The starting design was a 121-residue nanobody set against a forkhead-associated protein sequence from Gammaproteobacteria. Its CDR3 loop lay along target strands and paired with their backbones.

Target: MAYLRHLFNGETVTLYELGEAIKIGRHADSDIRIEDLTVSATHCRLAAQAGGWWLEDMQSTNGTLMNGERVTRVQLAPNDVFSVGTHAFEFLPQLPTEFDKTLKIKKSWIPGIYYTE

Starting nanobody: QVQLQESGGGLVQPGGSLRLSCAASGFTLGKTNMYWVRQAPEKGLEWVSTIPSGSSYTYYADSVKGRFTVSRDNAKNTLYLQMNSLKPEDAAQYYCAKELLVTPGGIILYRGQGTQVTVSS

All structures and outcomes here were computed, and none was confirmed by experiment. Numbering is sequential along each chain and follows no antibody scheme.

On one side of CDR3, binder L100 and V102 paired with the target strand bearing L15 and E17. On the other, binder I107, L109 and R111 paired with target I105, L103 and K101. CDR1 reached target E11, while CDR2 and the framework rested against target L103, W109, I110 and I113.

## Variant 1: T32N, G105Y

With T32N and G105Y, the nanobody outperformed the start in silico and became the running best. In CDR3, G105 had only grazed target K104, whereas Y105 formed a backbone hydrogen bond with target K107. In CDR1, N32 remained peripheral, and its neighbor K31 shifted from target E11 to F8. Extended backbone pairing may have helped, but neither mutation was tested alone.

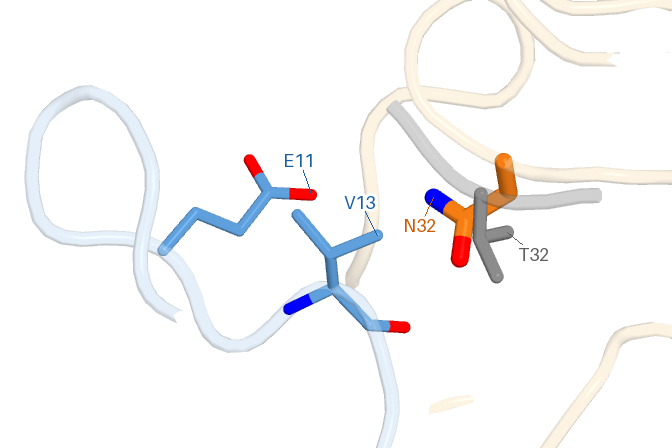
T32N beside target E11 and V13, with the old side chain gray, the new one orange and target residues blue. Dashes in these pictures mark polar contacts in a single prediction; the description keeps to bonds found in a majority of the models.

## Variant 2: L101W, Y105D, I107E

With L101W, Y105D and I107E, predicted affinity decreased sharply. Binder L101 had nestled among target Y3, L15, Y16, E17 and L95; the bulkier tryptophan reached target F99 but lost Y16. Binder D105 gained a salt bridge to target K104, while binder E107 placed a charge against target I105 and Y114. Burying that charge may have been costly, as may CDR1's loss of contact with target F8 and E11.

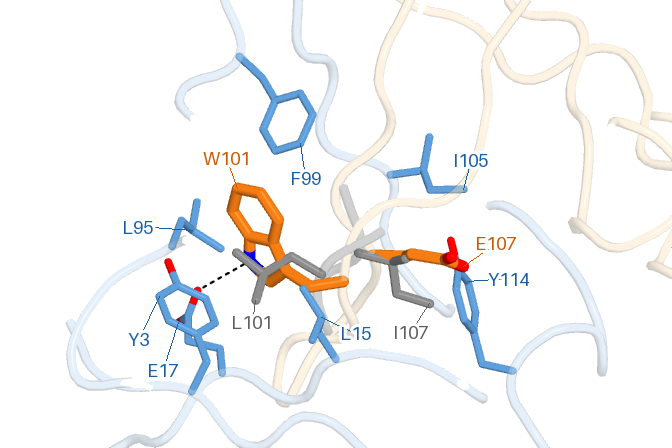
L101W and I107E among target Y3, L15, L95, F99, I105 and Y114.

## Variant 3: P104H, I108W, L109E

Combining P104H, I108W and L109E gave a far poorer predicted binder. In the running best, these CDR3 positions had leaned on target E17, on T102 and K104, and on I105, respectively. The variant could not be placed reliably, so its contacts were unknown. Glutamate beside the target's nonpolar I105 was one plausible liability.

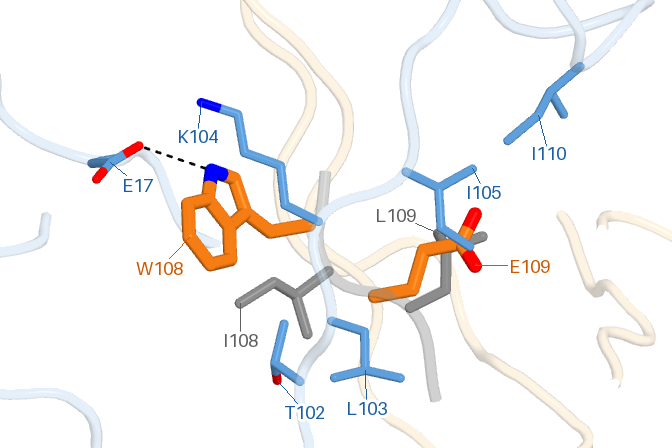
I108W and L109E with target T102, L103, K104 and I105.

## Variant 4: Y59S, L101K, Y105L

The variant carrying Y59S, L101K and Y105L underperformed badly in silico, and its modelled position was uncertain. It removed a CDR2 ring that had rested on target G112, put a charge where leucine had occupied a largely hydrophobic patch, and replaced the residue paired with target K107. Any of these could have contributed.

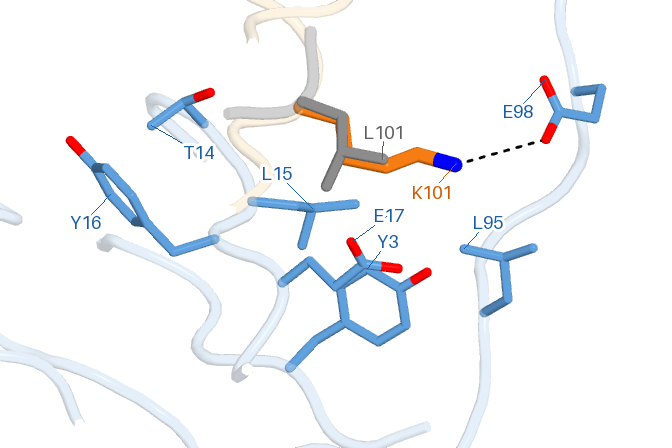
L101K with target Y3, L15, Y16, E17 and L95.

## Variant 5: K31Y

K31Y alone increased predicted affinity and was carried forward. The CDR1 lysine had lain against target F8. Tyrosine kept that contact, spread across target N9 and E11, and hydrogen-bonded to N9. A broad ring with a polar tip apparently suited this mixed aromatic and polar surface.

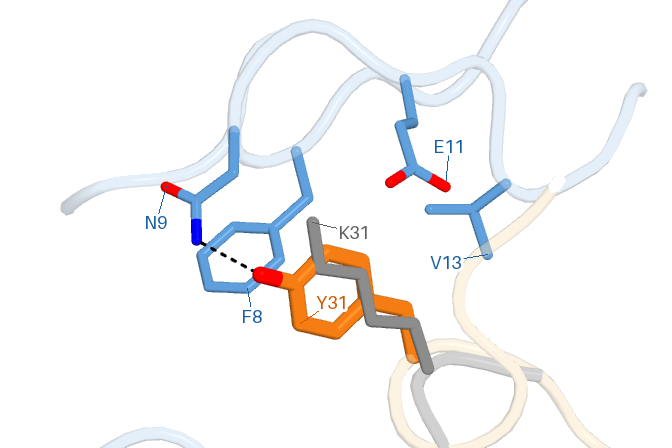
K31Y beside target F8, N9, E11 and V13.

## Variant 6: S55G, E99D, P104S

S55G, E99D and P104S together left predicted affinity about the same, so the running best stood. CDR2 lost the hydrogen bond from S55 to target E35. In CDR3, D99 gained one to target Y114, and S104 touched target E17 more lightly than proline had. Gains and losses may have cancelled.

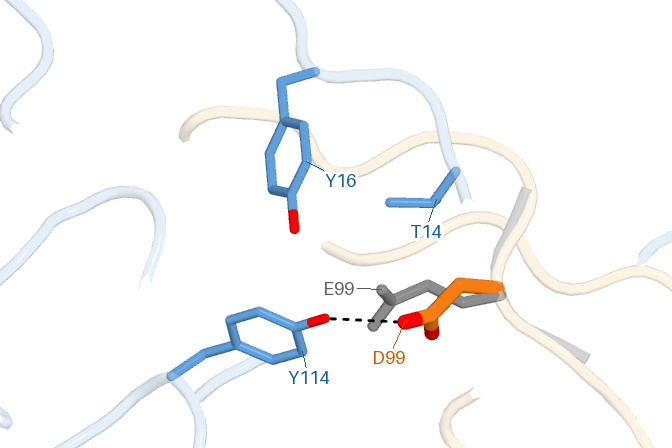
E99D near target T14, Y16 and Y114.

## Variant 7: S53G, P104S

Pairing S53G with P104S produced a comparable predicted binder, which was not kept. Binder S53 had only brushed target E35, so glycine had little to lose there. Serine at binder position 104 again loosened the contact with target E17.

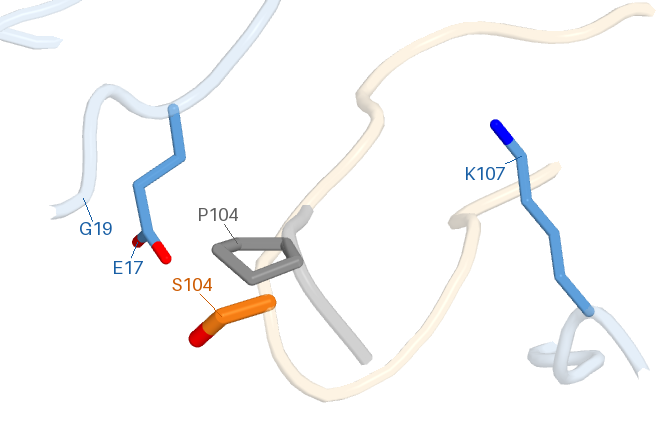
P104S near target E17, G19 and K107.

## Variant 8: P104S

On its own, P104S roughly matched the running best in silico and was set aside. Proline's snug fit against target E17 gave way to glancing contacts with E17 and K107, suggesting that the ring was dispensable at this turn of CDR3.

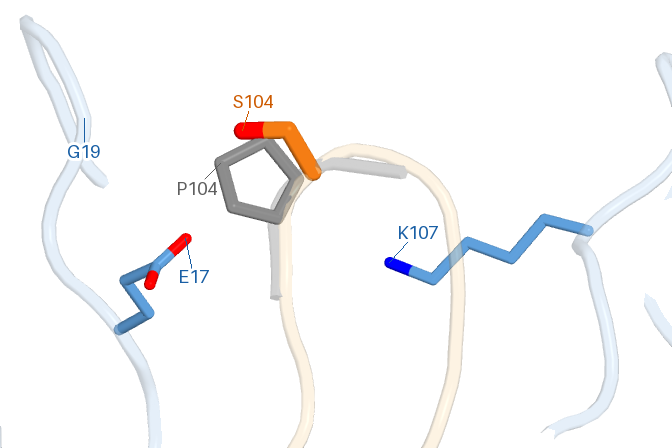
P104S with target E17, G19 and K107.

## Variant 9: F27Y

After F27Y, predicted affinity held steady, and the running best was unchanged. Either ring at this CDR1 position only skimmed target E11, and the added hydroxyl found no steady partner on the target.

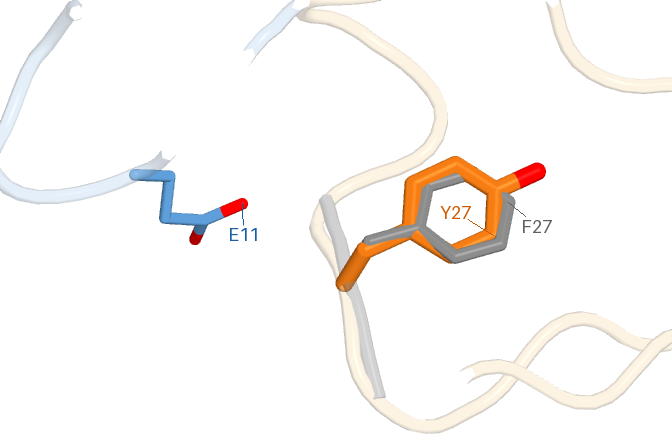
F27Y beside target E11.

## Variant 10: P52R, P104S, Y105G

P52R, P104S and Y105G made a better predicted binder, the new running best. In CDR2, P52 had made no lasting contact, but arginine reached target E35 to form a salt bridge, despite the like charge of target R33 nearby. The binder's S104 hydrogen-bonded to target E17 through its backbone, while the return to G105 gave up the bond to target K107. Framework W47 also settled against target W109 and I110. Since P104S alone had been neutral, the salt bridge was an attractive explanation, though no variant isolated it.

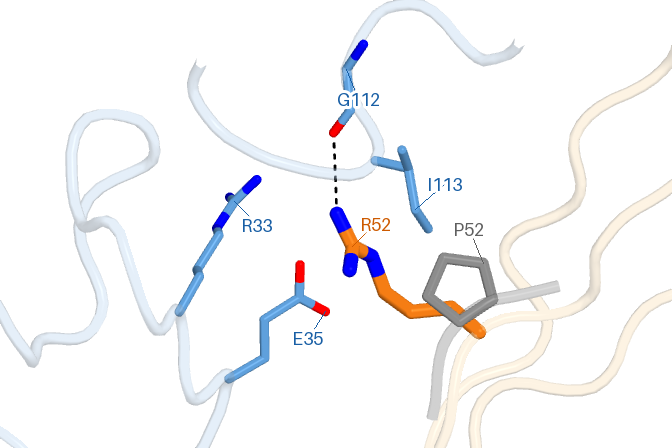
P52R among target R33, E35, G112 and I113.

## Variant 11: Y31F, E99V

Y31F with E99V caused a large decrease in predicted affinity, and no dependable arrangement of the complex emerged. Binder Y31 had hydrogen-bonded to target N9, and binder E99 to target T14 and Y114. Both replacements lacked the necessary polar groups, a likely cause that could not be apportioned between them.

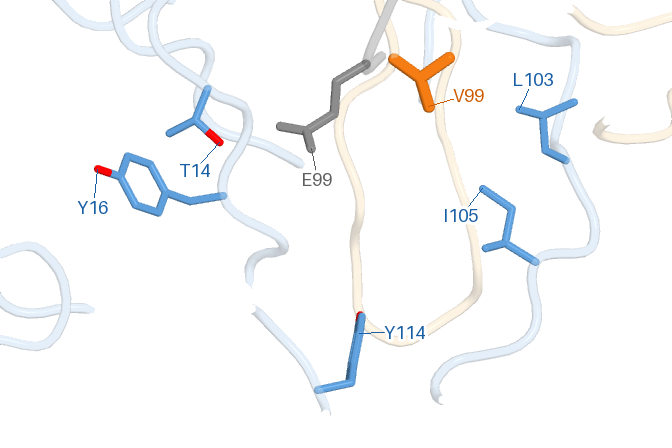
E99V with target T14, Y16, L103, I105 and Y114.

## Variant 12: Y59W, L100V, V102N

With Y59W, L100V and V102N, the nanobody underperformed in silico. Binder W59 kept tyrosine's contacts and added a hydrogen bond to the backbone of target P111, and binder V100 preserved the strand pairing. Binder N102 gained a hydrogen bond to target K107 but lost valine's contact with target Y114, while binder L101 slipped off target Y16. The added polar bonds perhaps failed to repay the lost nonpolar packing.

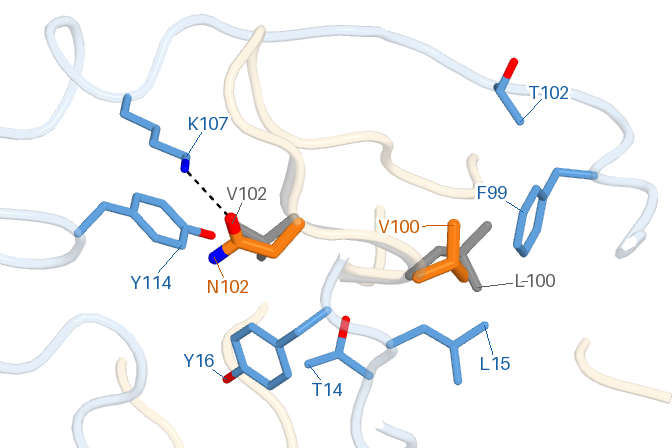
V102N and L100V among target T14, L15, Y16, F99, K107 and Y114.

## Variant 13: Y31R, I107L

Y31R and I107L yielded a poorer predicted binder. Arginine traded the hydrogen bond to target N9 for a salt bridge with E11. Leucine retained isoleucine's contacts with target I105, K107 and Y114, though binder S104 lost its bond to target E17. A preference for tyrosine over a flexible cation at binder position 31 would agree with variant 5, but leucine's different shape could also have mattered.

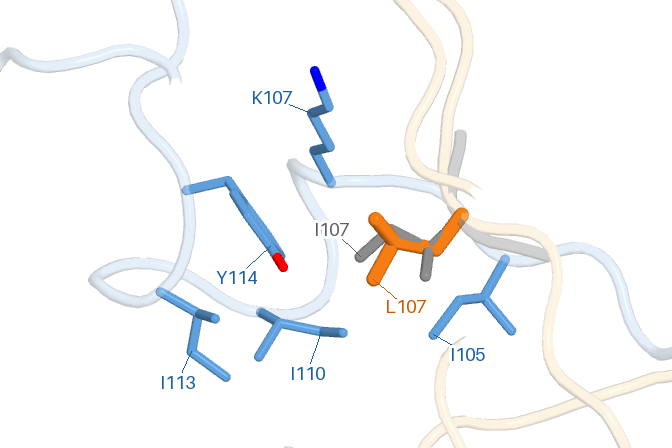
I107L among target I105, K107, I110, I113 and Y114.

## Variant 14: K98L

The single mutation K98L decreased predicted affinity steeply. At the base of CDR3, lysine had hydrogen-bonded to the backbone of target V13, which leucine's side chain could not do. Binder T28 also lost its bonds to target E11, and binder V37 its contact with target L103. New packing elsewhere did not compensate, suggesting that lysine helped seat the wider interface.

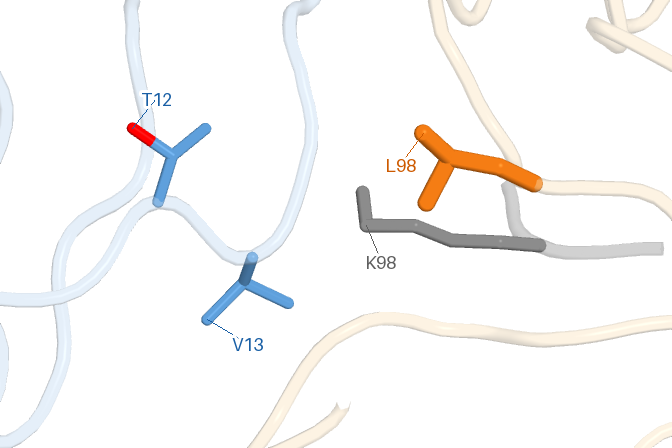
K98L beside target T12 and V13.

## Variant 15: L29I, G30S, G106E

L29I, G30S and G106E made no appreciable difference in silico and were not retained. Neither CDR1 position engaged the target steadily, before or after. Binder E106 lay near target K104, K106 and K107, but formed no salt bridge despite the complementary charges.

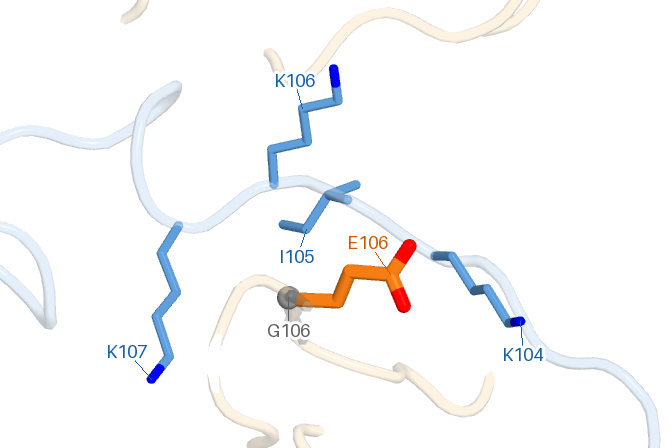
G106E near target K104, I105, K106 and K107.

## Variant 16: Y110E

Y110E left predicted affinity essentially unchanged and was not kept. The CDR3 tyrosine had lain against target K101, whereas glutamate only brushed target D100 and K101. That ring's packing seemed to contribute little.

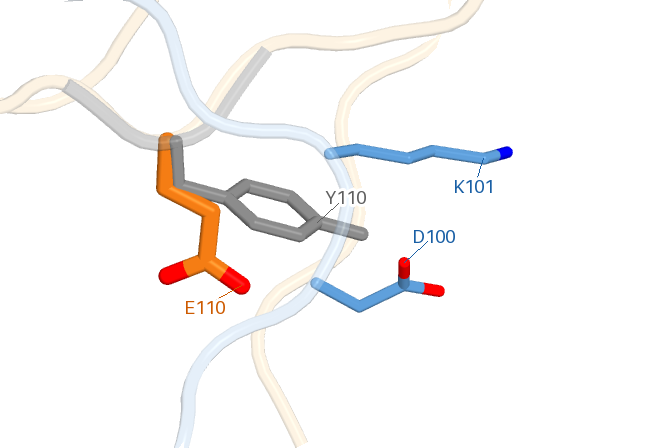
Y110E beside target D100 and K101.

## The final design and the target's preferences

The best design overall was variant 10, a far better predicted binder than the start, with a confidently modelled interface. It carried K31Y, T32N, P52R and P104S, position 105 having returned to glycine.

Final nanobody: QVQLQESGGGLVQPGGSLRLSCAASGFTLGYNNMYWVRQAPEKGLEWVSTIRSGSSYTYYADSVKGRFTVSRDNAKNTLYLQMNSLKPEDAAQYYCAKELLVTSGGIILYRGQGTQVTVSS

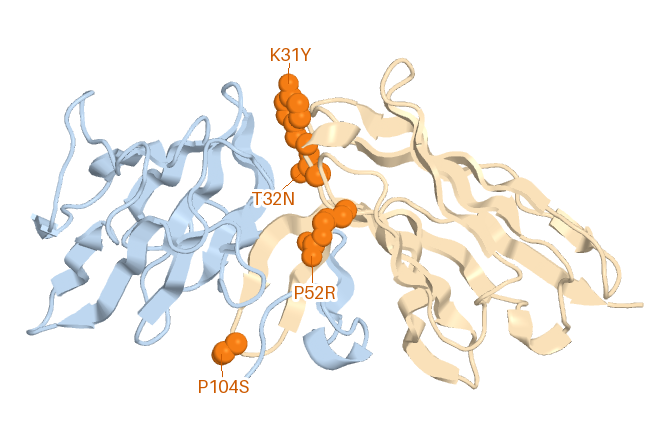
The final complex, with the target pale blue, the binder pale orange and side chains that differ from the start as orange spheres.

The predictions favored a CDR3 paired with the target strands around L15 and I105, with nonpolar side chains at binder L101, V102, I107 and L109. Around this core they favored well-placed polar groups: binder K98 reaching the backbone of target V13, tyrosine at 31 against target F8 and N9, an acid at 99 near target Y114, and probably arginine at 52 facing target E35. Single mutations supported positions 31 and 98 most directly.

Binder positions 27, 29, 30, 53, 104, 106 and 110 tolerated the substitutions in the neutral variants. The predictions argued against stripping polar groups from positions 98 and 99, and against adding charge, polarity or bulk to CDR3's nonpolar core, although most of that evidence came from combined mutations.